# Side-chain edits in a minibinder against a DUF4864 protein

The target was a DUF4864 domain-containing protein from Alphaproteobacteria.

Target sequence: MRYVIALLLAISLAPAGLRAQGSEIPDVIRDQISAFQADDFTAAFDHASPTIKRLFGTPERFGQMVQSGYPMVYRPADVQMLDLREMGAARIQRVMIRDAEGRLHFLDYQMIPSDAGWQIDGVQIVRDGQVGA

Starting minibinder sequence: SGFSMPLNIKGKDFDFSVEIKEGASEEEREKAKNELLADFFKKLAKEGLLDDLEEVKAAQRIIYNFFFPDDDEEEKREKLSEFLDAVEELLENQ

This is the structural model for those sequences.
Amino acid sequence: MRYVIALLLAISLAPAGLRAQGSEIPDVIRDQISAFQADDFTAAFDHASPTIKRLFGTPERFGQMVQSGYPMVYRPADVQMLDLREMGAARIQRVMIRDAEGRLHFLDYQMIPSDAGWQIDGVQIVRDGQVGA
Amino acid sequence: SGFSMPLNIKGKDFDFSVEIKEGASEEEREKAKNELLADFFKKLAKEGLLDDLEEVKAAQRIIYNFFFPDDDEEEKREKLSEFLDAVEELLENQ
């Protein structure tokens, strides 16, 4: 009886601790968005994957891309984390963003693991009701 | 619509753009996608950069997502597959 209870408690705690690799995925995404809201493109860029860092080269180029292509990420009014899906070693975090004009956007954040924690490898806007012509 | 996207690919600077009219038809959007990817292919081929398939794949994904962020995942995968087939065919004919 006592060993079974202790084992169950250890199992429930150990799996959660063993899977942690720094900040949780929602925390990483919220931290990057907070950095954009502060116009701290260096901090926002630090959350990007090595591939994103290589291809943009500088926080300023990255920030310009986000401002022009993802204005709802640059200045959100509200951010809600939705479903998290697995894709091999990567994860897809769906995020709902309400923009400054009240419009809702659904985005899929492509997350990859690293020694420094989760990193953002891409963001896709999810079209609602635009399946097919 | 007149957005421009600079990238540095293996130490070389590139600039990409797409012109799509507001209210463009699905056919006009498809043509714009193909023209973007053809321009991307040509620019990288001229610089001899198509042999690094992982970097080319990563750059293609980023450029496509920037100009067509509202395409669904299936459309994006199909366009990537078509693009990589063209790259592989070019490399096999060298």
């Amino acid at each position: 009886m006592r060993y079974v209870i202790a084992l169950l408690l250890a199992i429930s705690l150990a799996p959660a601790g063993l899977r942690a690799q720094g900040s949780e995925i929602p925390d990483v995404i919220r931290d990057q968005i907070s950095a954009f809201q502060a116009d701290d493109f260096t901090a926002a860029f630090d959350h990007a994957s090595p591939t994103i860092k290589r291809l943009f080269g500088t926080p300023e180029r990255f920030g310009q891309m986000v401002q022009s292509g993802y204005p709802m990420v640059y200045r959100p009014a509200d951010v809600q984390m939705l479903d998290l899906r697995e894709m091999g070693a990567a994860r897809i975090q769906r995020v709902m963003i309400r923009d400054a004009e009240g419009r809702l956007h659904f985005l899929d954040y492509q997350m990859i693991p690293s020694d420094a924690g989760w990193q953002i490898d891409g963001v896709q806007i999810v079209r609602d009701g635009q399946v097919g012509a | 619509s007149g957005f421009s996207m600079p990238l540095n690919i293996k130490g070389k600077d590139f600039d990409f753009s797409v012109e799509i009219k507001e209210g463009a038809s699905e056919e006009e959007r498809e043509k714009a996608k193909n023209e973007l990817l053809a321009d991307f292919f040509k620019k990288l081929a001229k610089e001899g950069l198509l042999d690094d398939l992982e970097e080319v794949k990563a750059a293609q994904r980023i450029i496509y997502n920037f100009f067509f962020p509202d395409d669904d995942e299936e459309e994006k995968r199909e366009k990537l597959s078509e693009f990589l087939d063209a790259v592989e065919e070019l490399l096999e004919n060298q």

All structures and binding outcomes described here were predicted by computation, and none was measured.

1. Changing binder methionine 5 to leucine, arginine 61 to tyrosine and asparagine 65 to leucine weakened predicted binding relative to the starting design. The binder's Arg61 had formed a salt bridge with target Asp121 and hydrogen bonds to its backbone and to target Gln110. Binder Asn65 had rested on target Gln124, and binder Met5 on target Phe56 and Met65. The variant could not be placed reliably on the target. Losing the arginine's charge was a plausible cost, but the edits were not separated, and none was kept.

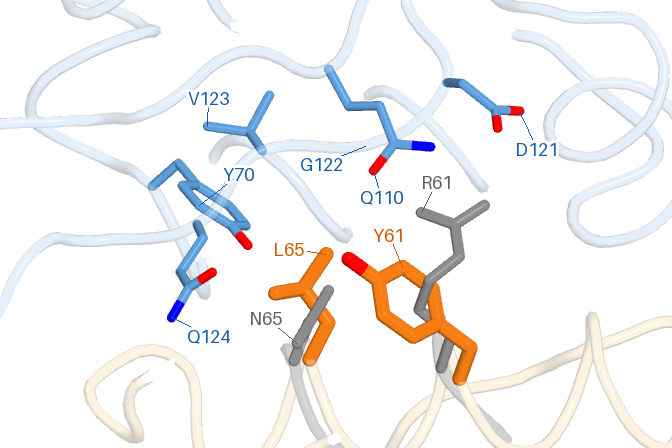
Binder asparagine 65 to leucine and arginine 61 to tyrosine, with old side chains in gray, new ones in orange and target residues, including Gln110, Asp121 and Gln124, in blue. Dashes in these pictures mark polar contacts in a single prediction; the text goes by what most predictions agree on, which may be fewer bonds.

2. With binder serine 4 changed to proline, the variant ranked higher than the starting design and became the current lead. Neither residue made a lasting contact with the target from this loop position, so contacts did not explain the gain. Proline restricts backbone rotation and may have steadied the loop between binder Phe3 and Met5, which both touched the target.

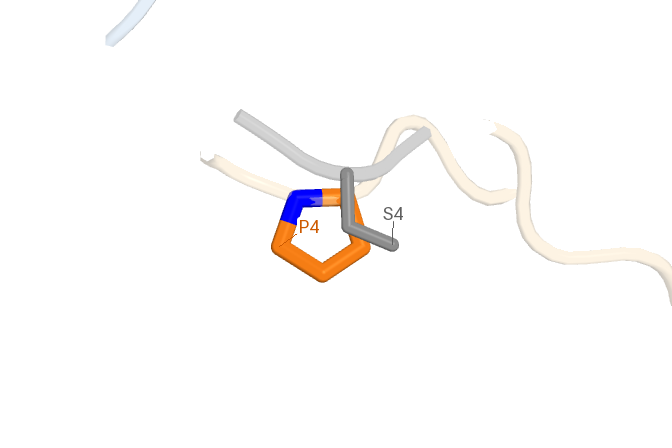
Binder serine 4 to proline, with no target residue near enough to be drawn.

3. The edit of binder phenylalanine 66 to tryptophan made predicted binding far weaker than that of the current lead, and was dropped. From the binder's second helix, Phe66 had lain against target Met65, Ser68 and Gly69, a helical patch where glycine lets a ring approach the backbone. No dependable complex emerged with tryptophan, suggesting that its larger, fused rings did not fit there.

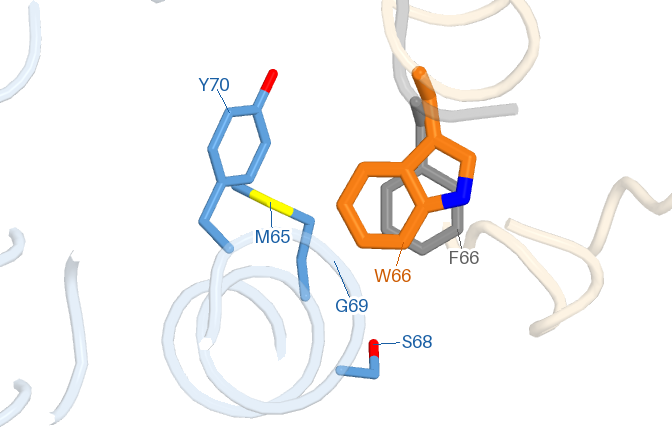
Binder phenylalanine 66 to tryptophan, beside target Met65, Ser68, Gly69 and Tyr70.

4. A variant combining binder alanine 59 to leucine with aspartate 71 to tyrosine scored far below the current lead and was set aside. Ala59, in the second helix, had sat against target Leu55, whereas the binder's loop residue Asp71 had only grazed target Arg127. The new binding arrangement was uncertain. Crowding at the alanine's close contact was a reasonable explanation, although the tyrosine could also have contributed.

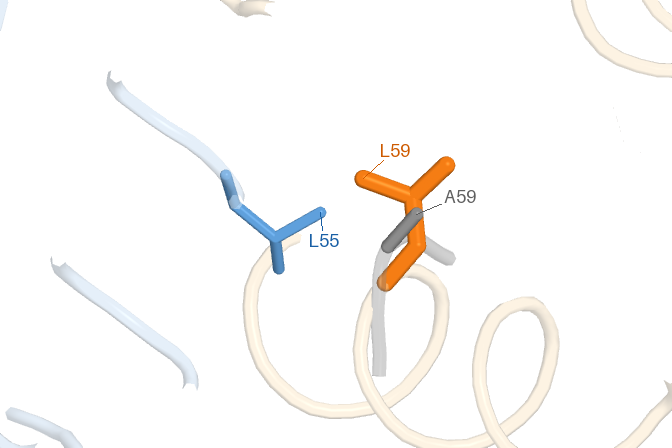
Binder alanine 59 to leucine, beside target Leu55.

5. Changing binder glutamate 73 to asparagine left predicted binding about the same, and the current lead stood. The shorter, neutral side chain in the third helix still hydrogen-bonded to target Gln124 but no longer packed against it. Elsewhere, binder Phe3 gained contact with target Phe56 and Met65, and binder Pro4 with target Ser68. Binder Met5 lost target Met65, and binder Ile62 lost target Ile52 and Leu55. These shifts may have roughly cancelled.

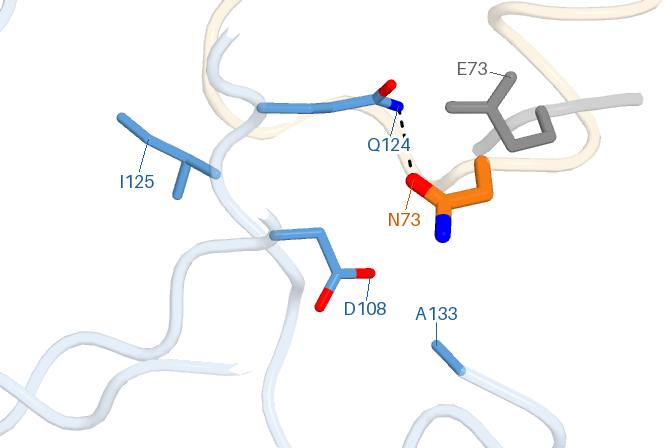
Binder glutamate 73 to asparagine, near target Asp108, Gln124 and Ile125.

6. After the edit of binder glutamate 55 to alanine, the design was predicted to bind far more weakly, so the glutamate stayed. From the second helix it had formed a salt bridge with target Arg54. Alanine has neither the charge nor the reach for that pairing, and the variant found no well-defined position on the target. This single edit suggested that the salt bridge helped anchor the helix.

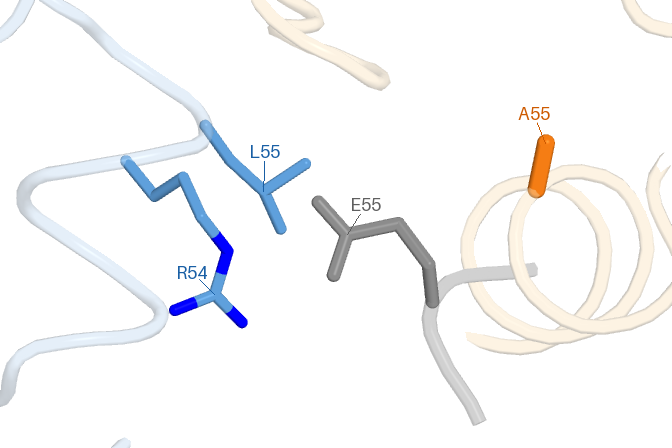
Binder glutamate 55 to alanine, overlaid on the earlier design's pose beside target Arg54 and Leu55.

7. Binder proline 6 to phenylalanine and glutamate 35 to lysine together scored far above the current lead, and both were carried forward. In the first strand, Phe6 lay against target Arg61, as proline had. Binder position 35, in the first helix, stayed out of steady contact, while binder Glu55 gained packing against target Leu55. An aromatic ring offers arginine a broad face, and removing proline may have favored the strand. The lysine could have acted indirectly, however, so the credit belonged to the pair.

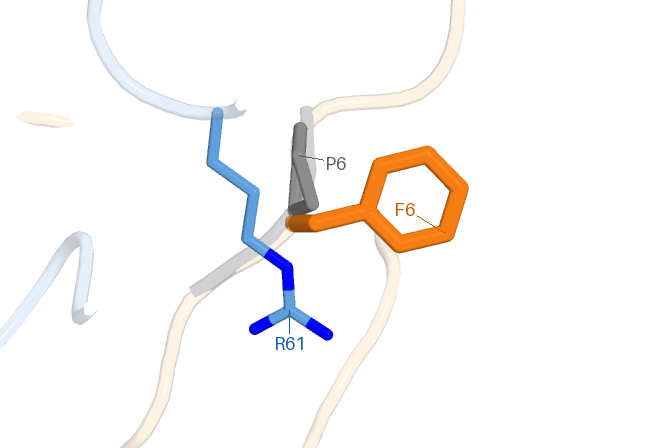
Binder proline 6 to phenylalanine, beside target Arg61.

8. The next variant changed binder methionine 5 to glutamine, alanine 58 to serine and aspartate 70 to glutamate, and ranked far lower than the current lead. Met5 had covered target Phe56 and Met65. Binder Ala58 had only brushed target Thr51 and Leu55, and binder Asp70 had been at the margin of target Arg127. No reliable pose remained. A polar amide on the hydrophobic patch was a likely liability, though its effect was not isolated, and all three edits were discarded.

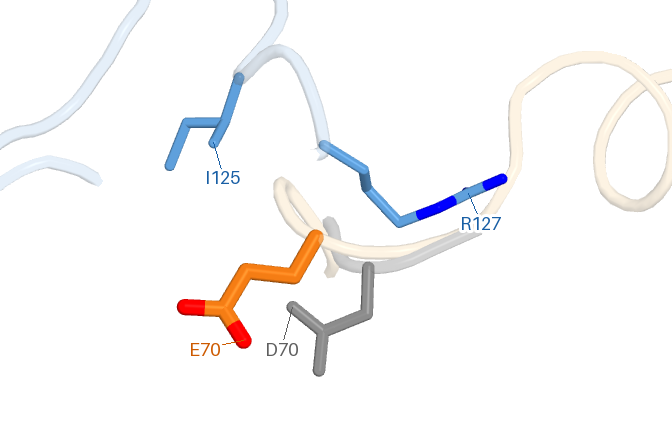
Binder aspartate 70 to glutamate, near target Ile125 and Arg127.

9. Changing binder alanine 59 to histidine made predicted binding much weaker, and the alanine was retained. Its methyl group had met target Leu55, whereas the histidine variant had no trustworthy placement. Together with the leucine in variant 4, this suggested that the second helix passed too close to the target here to admit a large side chain, whether polar or hydrophobic.

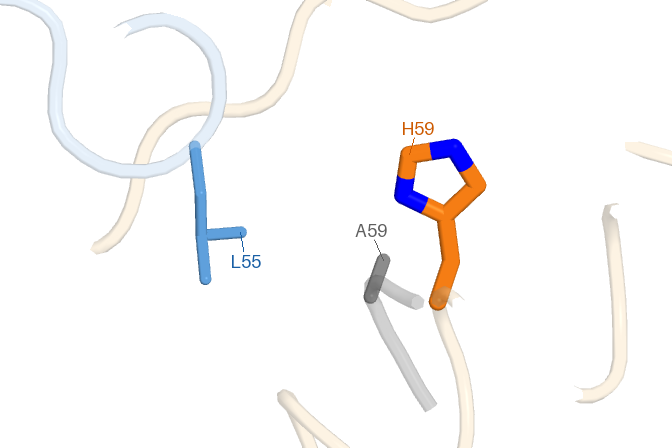
Binder alanine 59 to histidine, beside target Leu55.

10. With binder phenylalanine 6 changed to glutamate, leucine 7 to isoleucine and lysine 76 to histidine, the variant scored far below the current lead and was not kept. In the first strand, Phe6 had contacted target Arg61, and binder Leu7 had contacted target Leu55 and Phe56. Binder Lys76 had scarcely reached target Gln124. Although glutamate could in principle pair with arginine, no convincing complex was obtained. Loss of the ring or the altered branching at position 7 may have disturbed the strand's fit.

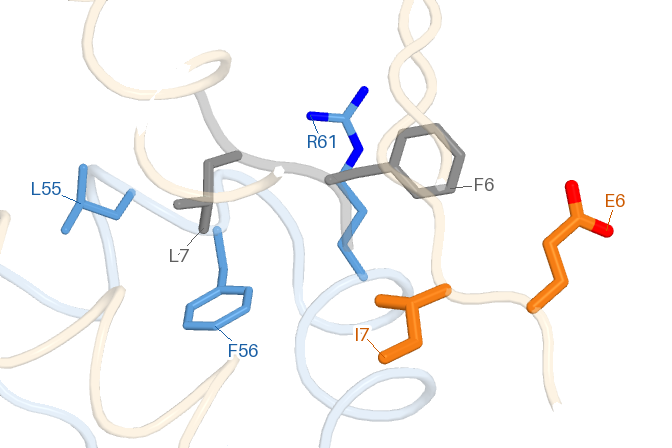
Binder leucine 7 to isoleucine and phenylalanine 6 to glutamate, overlaid on the earlier design's pose beside target Leu55, Phe56 and Arg61.

11. Binder phenylalanine 83 to tyrosine ranked far lower, leaving the current lead in place. Neither side chain engaged the target steadily from this site in the third helix, but binder Phe66 lost its contact with target Ser68. That difference hardly explained so large a decline. The added hydroxyl may have disturbed the binder's own packing and, through it, the interface.

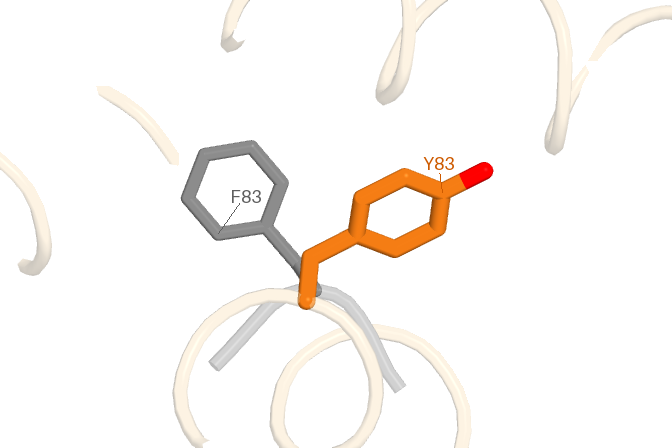
Binder phenylalanine 83 to tyrosine, with no target residue within drawing range.

12. A variant carrying binder isoleucine 62 to phenylalanine, phenylalanine 66 to glutamine and phenylalanine 83 to tyrosine was predicted to bind far more weakly and was dropped. Ile62 had nestled among target Ile52, Leu55 and Phe56, and binder Phe66 had covered target Met65, Ser68 and Gly69. The new pose was too uncertain to interpret. Extra bulk at 62 and loss of the ring at 66 were plausible costs, but Tyr83 alone had already caused a large decline.

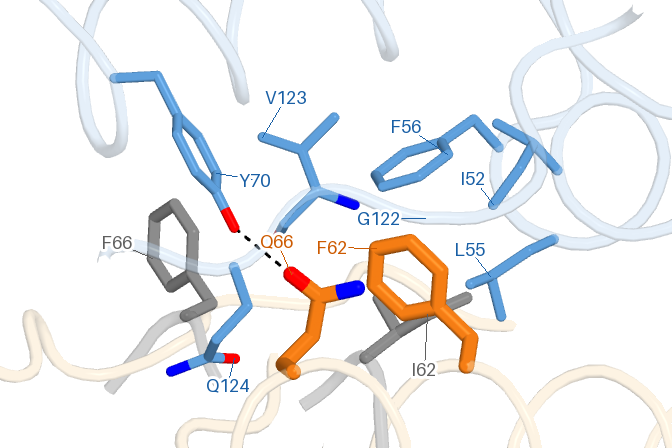
Binder isoleucine 62 to phenylalanine and phenylalanine 66 to glutamine, among target residues including Ile52, Leu55, Phe56 and Tyr70.

13. When binder phenylalanine 3 was changed to leucine, methionine 5 to leucine and valine 18 to glycine, the modelled interface improved, and the variant became the current lead. Leu3 kept contact with target Ser68 but gave up target Gln64, and binder Leu5 took over the packing on target Phe56 and Met65. Binder loop position 18 had no steady target contact before or after, and binder Ala59 lost its packing on target Leu55. The contacts did not account for the gain or single out an edit. Leucine at 5, also present in variant 1, was evidently acceptable in this setting.

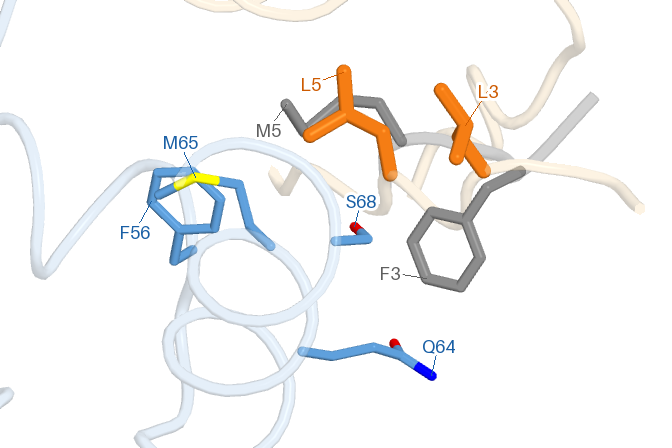
Binder methionine 5 to leucine and phenylalanine 3 to leucine, beside target Phe56, Gln64, Met65 and Ser68.

14. The edits of binder leucine 3 to methionine, aspartate 13 to alanine and phenylalanine 66 to glutamine made the modelled interface deteriorate sharply, and none was retained. Met3 only skimmed target Ser68, and binder Ala13, in the second strand, lost the aspartate's salt bridge to target Arg61. Binder Gln66 hardly reached the patch that the ring had covered. Binder Leu5 also lost target Phe56, although binder Ala59 regained target Leu55. The decline probably reflected lost packing, lost charge pairing or both.

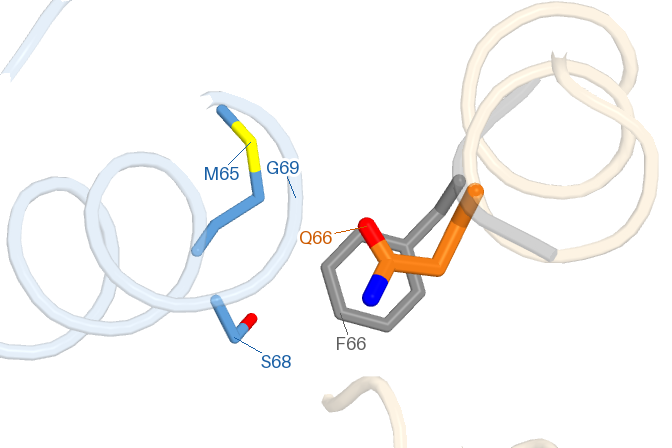
Binder phenylalanine 66 to glutamine, beside target Met65, Ser68 and Gly69.

15. Changing binder proline 4 to serine, alanine 58 to methionine and aspartate 72 to phenylalanine gave far weaker predicted binding, so the current lead was unchanged. Pro4 had by now come to rest on target Gln64. Binder Ala58 had made only glancing contact with target Thr51 and Leu55, as had binder Asp72 with target Arg127. The variant had no clear docking position. It reversed the favorable edit of variant 2, and methionine may have crowded the helix against the target, but the causes could not be separated.

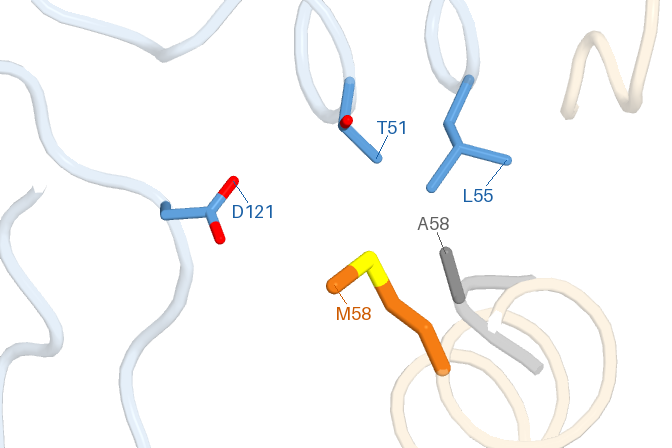
Binder alanine 58 to methionine, near target Thr51, Leu55 and Asp121.

16. Binder leucine 5 to phenylalanine scored below the current lead and was not adopted. The ring met target Phe56 and Met65, just as leucine had, and binder Ala59 recovered its contact with target Leu55. No lost contact explained the result. By inference, this hydrophobic site suited the shape of an aliphatic side chain better than that of a larger, rigid ring.

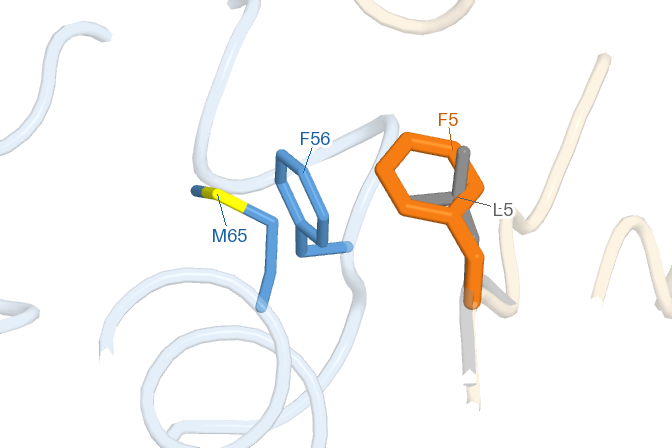
Binder leucine 5 to phenylalanine, beside target Phe56 and Met65.

17. With binder phenylalanine 66 changed to tyrosine, the variant ranked about level with the current lead and did not replace it. Tyr66 preserved the packing on target Met65, Ser68 and Gly69 and added a hydrogen bond to Ser68, which binder Ser1 now also touched. The new bond may only have repaid the cost of removing the hydroxyl from water. Unlike tryptophan, tyrosine kept the single ring that this patch appeared to accept.

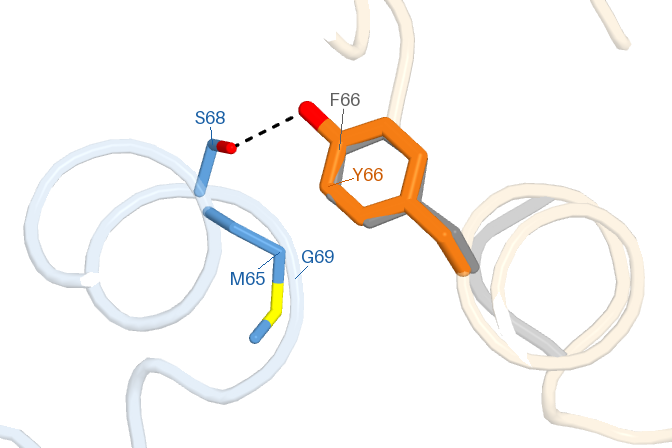
Binder phenylalanine 66 to tyrosine, beside target Met65, Ser68 and Gly69.

The best design overall was variant 13, which ranked far higher than the starting design and had a confidently modelled interface. It carried phenylalanine 3 to leucine, serine 4 to proline, methionine 5 to leucine, proline 6 to phenylalanine, valine 18 to glycine and glutamate 35 to lysine.

Final sequence: SGLPLFLNIKGKDFDFSGEIKEGASEEEREKAKNKLLADFFKKLAKEGLLDDLEEVKAAQRIIYNFFFPDDDEEEKREKLSEFLDAVEELLENQ

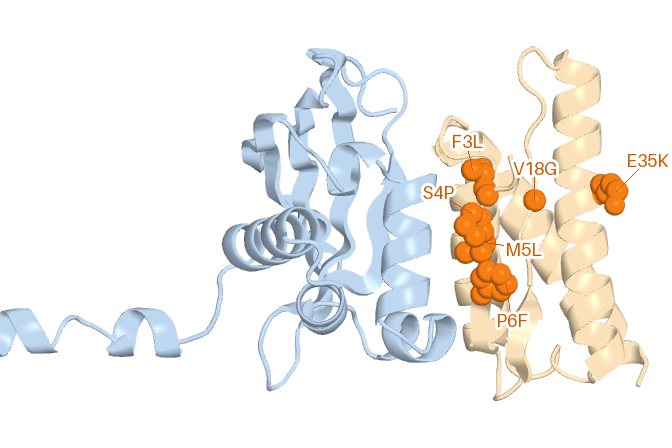
The whole final complex, with the target in pale blue, the binder in pale orange and side chains that differ from the start as orange spheres.

The predictions favored a binder that covered target Ile52, Leu55, Phe56 and Met65 with aliphatic side chains, supplied by binder Leu5, Leu7 and Ile62. Beside these, a single aromatic ring at binder position 66, either phenylalanine or tyrosine, suited the surface around target Ser68 and Gly69. Polar contacts accompanied this core: binder Glu55 paired with target Arg54, binder Asp13 paired with target Arg61, and the backbone of binder Asn8 hydrogen-bonded to that of target Leu55. Of these, only the need for Glu55 was supported by a single edit.

Every gain included an edit within binder positions 3 to 6, where Leu3, Pro4 and Phe6 finally lay against target Ser68, Gln64 and Arg61, respectively, though only the proline's benefit was isolated. Farther along, binder Pro69 rested on target Ile125. Binder Glu73 ended near the like charge of target Asp108, a possible liability, although asparagine there had made little difference in an earlier lead.

The predictions disfavored a large side chain at binder position 59, tryptophan at 66, phenylalanine in place of leucine at 5, and removal of the acidic side chain at 55. Glutamine at 5 or 66 appeared only in combinations that ranked far lower. Tyrosine at 83 was also strongly disfavored, a sign that a residue without steady target contact could still matter to predicted binding.